Designing a minibinder for an anti-sigma factor antagonist

A methionine in one of the target's loops reaches both the first and third helices of the starting binder. The target is an anti-sigma factor antagonist from Actinokineospora spheciospongiae, and the binder has 64 residues.

Target sequence: MHGNLIDVRVDKTTSHVVVHISGELDMVTAPVVNTALDTATATSGDRALVIDLTALSFMGSTGLAMLLETRQRCVDNGRGFAVVSPSGSPPRRALEVTGLFPVMCVEETVTAGVRRTGMGGYVNGRTKPRPGG

Starting binder: MSEEEKFVKEKFEKLLKAMSEEDKRFLLAMFAAAYEELKGQPEYEKEREEYEEAIKIVAELLDD

This is the structural model for those sequences.
Amino acid sequence: MHGNLIDVRVDKTTSHVVVHISGELDMVTAPVVNTALDTATATSGDRALVIDLTALSFMGSTGLAMLLETRQRCVDNGRGFAVVSPSGSPPRRALEVTGLFPVMCVEETVTAGVRRTGMGGYVNGRTKPRPGG
Amino acid sequence: MSEEEKFVKEKFEKLLKAMSEEDKRFLLAMFAAAYEELKGQPEYEKEREEYEEAIKIVAELLDD
């Protein structure tokens, strides 16, 4: 058990898998989350992936790298991808401060994230999403 | 560096090695910008420390 508690809950629907992450996502806890994400995608067929950060109280550099790597894998495999992080939340600020917000298909609610994945779930629908220039 | 820190660093390096050189350079630039933006904000000290450590690790991997 890590000193910082992390919890991962996976909900599957017909068209998507929603991974709810709560607690603090840092360098110590990220491997637990990454394993859960790998398992969720491996066991969910063609379902789009929605990563729900609503209940996350901390997200540092490791969480950001994990999200970018996961997104890249989804793009490479043609899997829909979206991130849920409400305005004003710590993970939302981290995505905005680092400039990753426009790169990650970020939505306010799980419902919006699910809708986003039904539309392809990534920027410009191609293989190498980059912030617009 | 403690045994726990070494273990955690190795896990993070594994994650980064799965990324392209372009993505690693992108992360390095973004972490550096965030590190500077959060300067002088005590409530974000933990985040700044993580950005600083991540910058070192990514830079080492790109230098190799």

All structures and binding changes here come from a model's assessment of each interface, not from measurement. Every variant carries substitutions in the binder and is compared with the parent sequence, the best design so far.

1. What do A34L and E47A do, given that A34 grazes the target's V97 and T98, and E47 rests on its F58? Prediction: the variant ranks far lower. The model cannot place it reliably, so crowding by leucine and loss of the F58 contact are only possible explanations.

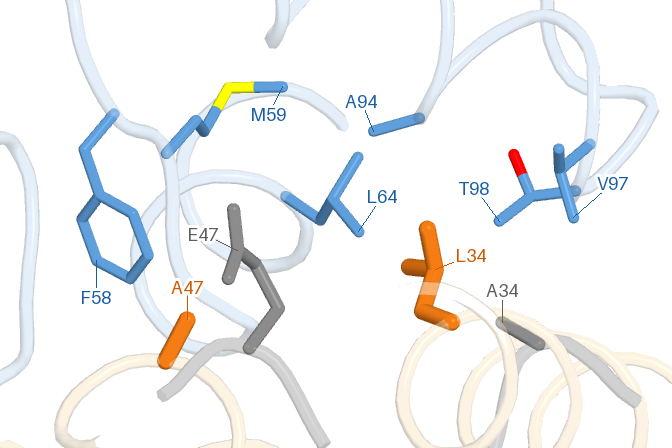
A34L and E47A near the target's F58, V97 and T98, with old side chains gray, new ones orange and target residues blue. Each close-up shows one of several predicted models, with close polar atoms joined by dashes; the text follows the consensus of the predictions, so the two can differ.

2. Binder F12 packs against the target's M27, T62 and A65, and L15 against its A65, M66 and E69. How do F12A and L15Y fare? Prediction: the pair is computed to be unfavorable. No dependable pose emerges; shrinking one hydrophobic side chain while enlarging its neighbor may spoil the fit.

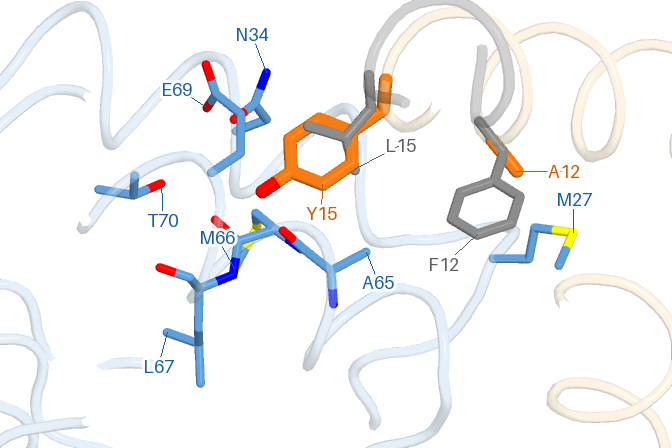
F12A and L15Y laid onto the parent's pose, near the target's M27, A65, M66 and E69.

3. What about Y44F and E47R, where Y44 hydrogen-bonds to the target's R93 and E47 touches its F58? Prediction: binding is expected to be much worse. The pose is uncertain, leaving the lost hydroxyl and the reversed charge both suspect.

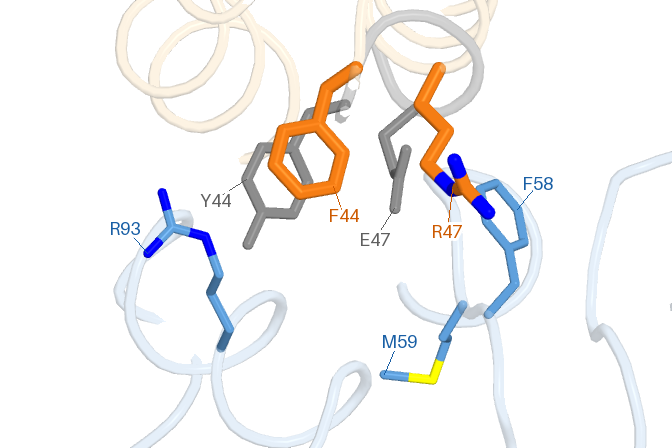
Y44F and E47R laid onto the parent's pose, near the target's F58, M59 and R93.

4. Binder V8 touches the target's M27 and V28, while K46 forms salt bridges with its E24 and D26 and lies against F58. What follows from V8G and K46R? Prediction: the variant ranks far higher and becomes the parent sequence. R46 keeps lysine's partners, G8 only brushes the target's M27 and P31, and binder F7 and A34 settle onto its P31 and T98, respectively. Glycine may allow a closer approach, or arginine's broad charged group may suit the acidic pair.

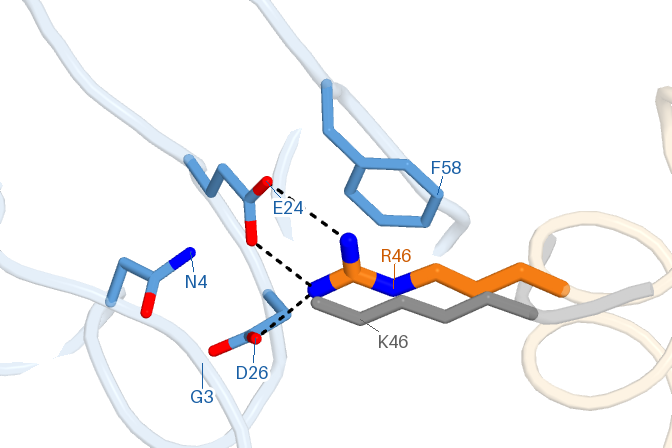
K46R beside the target's E24, D26 and F58.

5. With L15 on the target's A65, M66 and E69, and Y44 bonded to its R93, what comes of L15Y and Y44N? Prediction: the change is computed to be strongly unfavorable. Without a trustworthy pose, one can only guess that tyrosine is too bulky or asparagine too short.

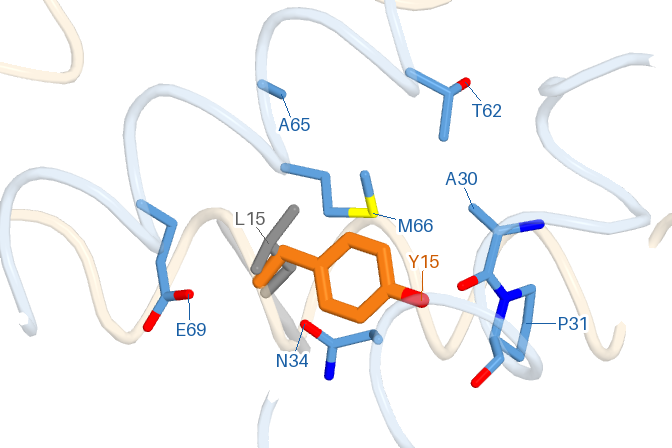
L15Y near the target's A65, M66 and E69.

6. Binder E4 skims the target's V28. E50 hydrogen-bonds to its M27 backbone and S61, touches F58 and sits near the negatively charged D26. How do E4A and E50Q compare? Prediction: this variant is predicted to bind better and is the new parent sequence. A4 still skims V28, while Q50 retains only the F58 contact and a backbone hydrogen bond to S61. Relief of repulsion from D26 may outweigh the lost bonds, though E4A could contribute.

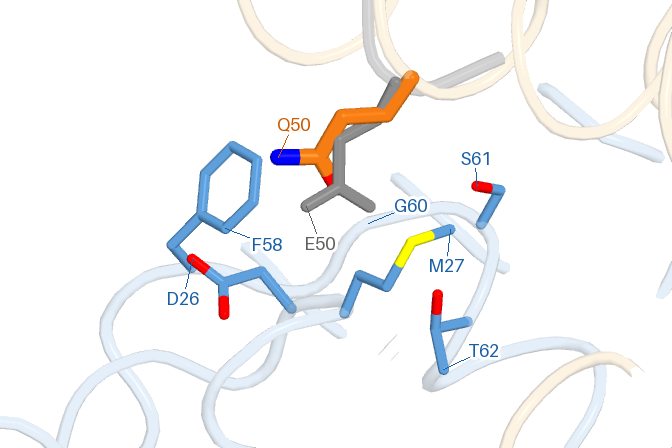
E50Q among the target's D26, M27, F58 and S61.

7. What happens with F12A and E49K, when F12 spans the target's M27, T62 and A65, and E49 has no lasting contact? Prediction: the variant ranks much lower. A12 reaches only T62, binder L15 loses the target's A65, and K49 makes no steady contact. The missing aromatic ring is the likelier cause.

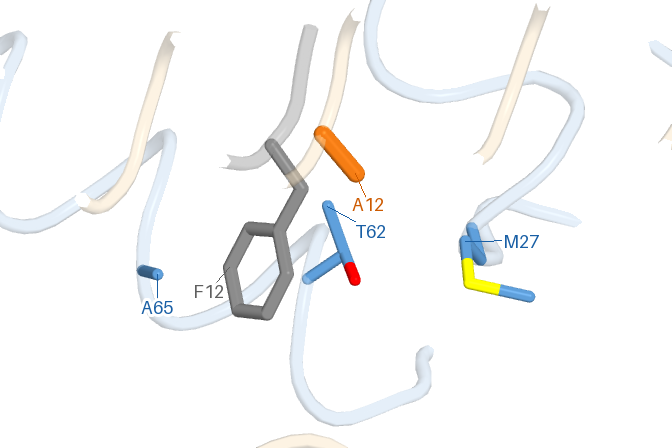
F12A opposite the target's M27, T62 and A65.

8. Binder K11 lies on the target's P31, and M30 on its T98 and G99. What do K11N and M30R bring? Prediction: the pair is computed to be favorable and enters the parent sequence. N11 keeps P31 and hydrogen-bonds to the target's N34, while R30 packs against T98 and bonds to its backbone. Either new polar contact could explain the gain.

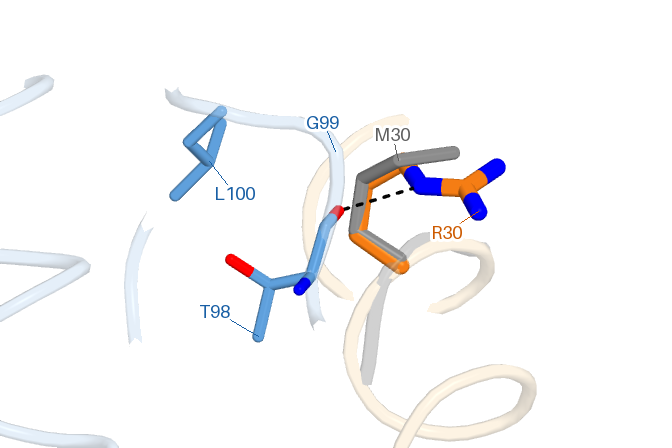
M30R beside the target's T98, G99 and L100.

9. How do M19D and E53L fare, given that M19 covers the target's L68 and E69, and E53 touches its M27? Prediction: the variant is predicted to bind far worse. L53 stays on M27, but D19 gives up methionine's packing and brings a negative charge near E69. That probably outweighs gains elsewhere, such as binder I57 meeting the target's M27.

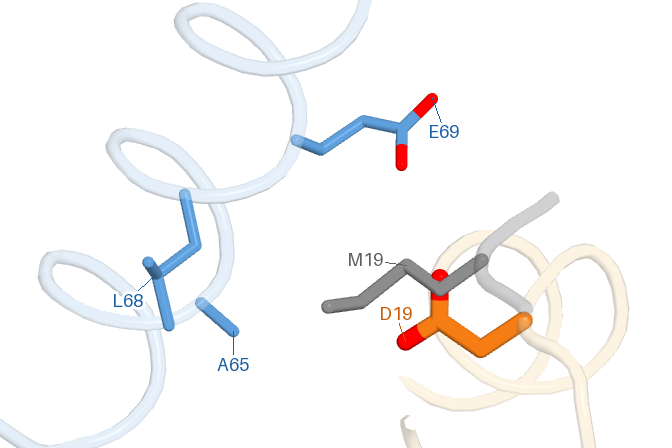
M19D near the target's A65, L68 and E69.

10. Binder E37 rests on the target's V97, and E53 on its M27. What is the effect of E37K and E53T? Prediction: the ranking is about the same, and the parent sequence stays. K37 still meets V97, while T53 barely reaches M27, suggesting that neither glutamate is essential.

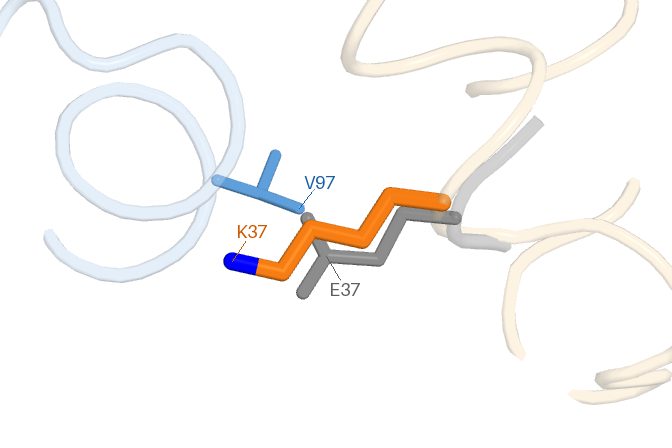
E37K next to the target's V97.

11. And if E37K, at that same contact with the target's V97, comes with E3K, at a position with no steady partner? Prediction: computed binding is essentially unchanged, so neither is kept. K37 only grazes V97 and K3 stays clear of the interface. Charge seems to matter little at either position.

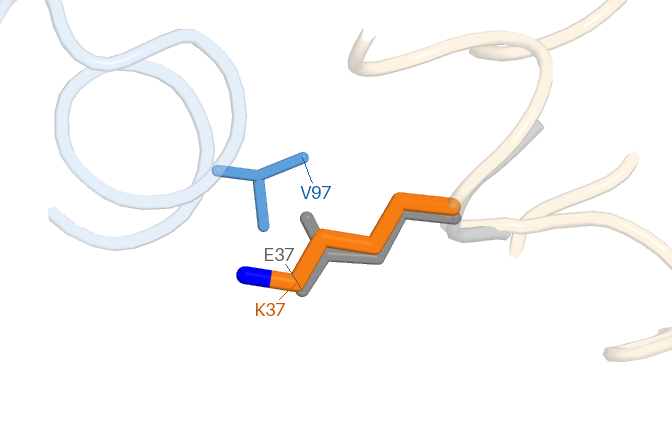
E37K and the target's V97.

12. Binder L15 sits on the target's A65, M66 and E69, and D23 on its L68. What do L15Y and D23N yield? Prediction: the variant ranks lower. N23 keeps L68 and adds a hydrogen bond to the target's Q72, but Y15 trades A65 for N34, and binder M19 loses L68. All three variants with Y15 have dropped, which suggests a poor fit for the ring, although none tests it alone.

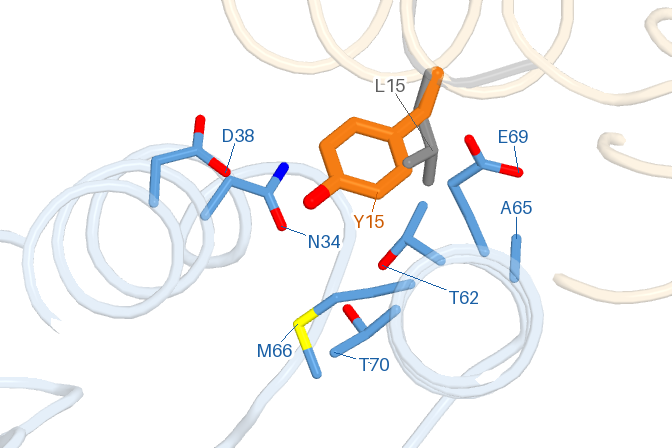
L15Y among the target's N34, A65, M66 and E69.

13. With F7 against the target's P31 and E53 against its M27, where do F7D and E53L lead? Prediction: the computed effect is neutral, and the parent sequence stands. D7 loses P31, while L53 keeps M27. Unless the effects cancel, F7 is dispensable and leucine is tolerated at 53, pointing to M19D as the problem in variant 9.

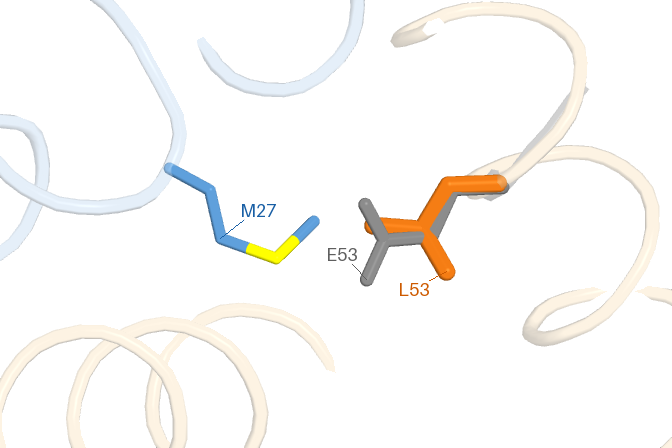
E53L beside the target's M27.

14. Binder A54 lightly touches the target's S61, and I57 its M27. What do A54L and I57M change? Prediction: the variant is predicted to bind worse. L54 packs against S61, while M57 has no stable contact. Leucine may crowd the polar serine, but the contacts do not settle the cause.

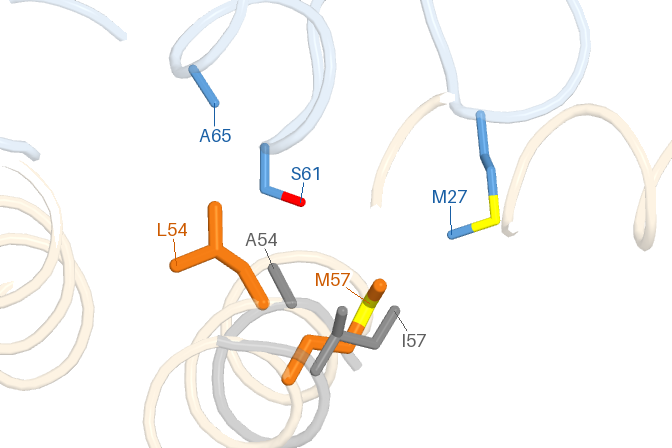
A54L and I57M near the target's M27, S61 and A65.

15. What results from G8V and R30L, where G8 brushes the target's M27 and P31, and R30 bonds to its T98 backbone? Prediction: the pair is computed to be highly unfavorable. V8 regains the target's M27 and V28, and L30 touches T98 and L100, but the hydrogen bonds from binder positions 11 and 30 vanish, as does F7's contact with P31. Valine may prop the helix away, and leucine's side chain cannot donate a hydrogen bond.

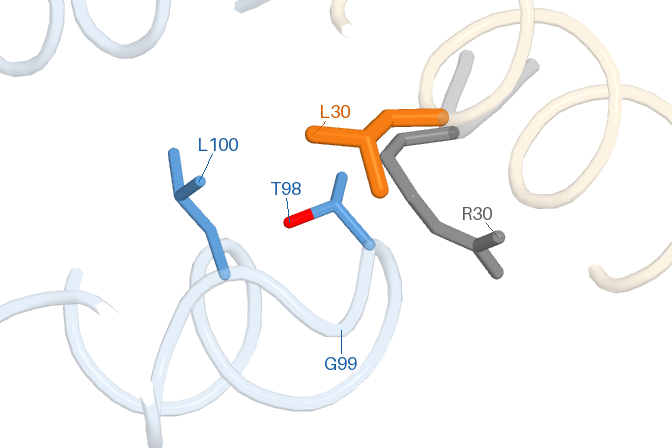
R30L beside the target's T98, G99 and L100.

16. Binder L27 packs on the target's A65 and L68, while Q50 touches its F58 and makes a backbone bond to S61. How do L27W and Q50H fare? Prediction: the variant ranks far lower and is dropped. H50 keeps glutamine's contacts, and W27 additionally reaches the target's L64 and L100. However, binder N11, L15 and M19 lose the target's N34, M66 and L68, respectively, so tryptophan may wedge the first helix aside.

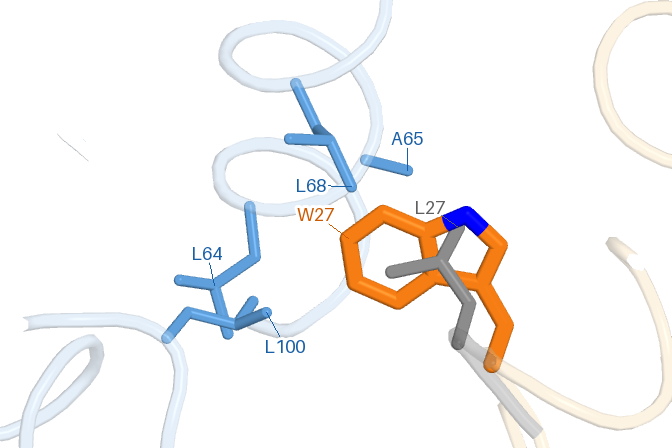
L27W against the target's L64, A65, L68 and L100.

The best design is variant 8, carrying E4A, V8G, K11N, M30R, K46R and E50Q. It is predicted to bind far better than the starting binder, with a confidently modelled interface.

Final binder: MSEAEKFGKENFEKLLKAMSEEDKRFLLARFAAAYEELKGQPEYEREREQYEEAIKIVAELLDD

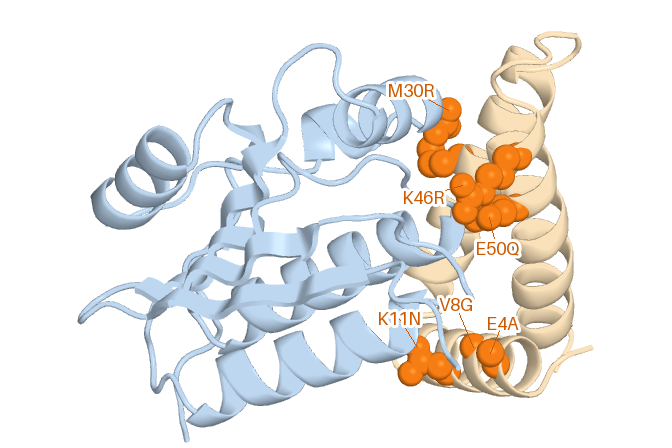
The final complex, with the target pale blue, the binder pale orange and side chains that differ from the start as orange spheres.

The predictions favor a closely fitted hydrophobic core: binder F12, L15, M19 and L27 over the target's M27, A65, M66 and L68, with binder F31 and Y51 against its S61 and L64. Around that core, they favor arginine at binder position 46 for the target's E24 and D26, neutral glutamine at 50 near D26, and hydrogen-bonding side chains at 11 and 30 for its N34 and T98 backbone. Glycine appears to suit binder position 8, while 3, 7, 37 and 53 look tolerant.

The predictions argue against shrinking binder F12, adding bulk at 15 or 27 and perhaps 34 or 54, and placing negative charge beside the target's D26 or E69. Because the substitutions came in pairs, each single-position preference remains an inference.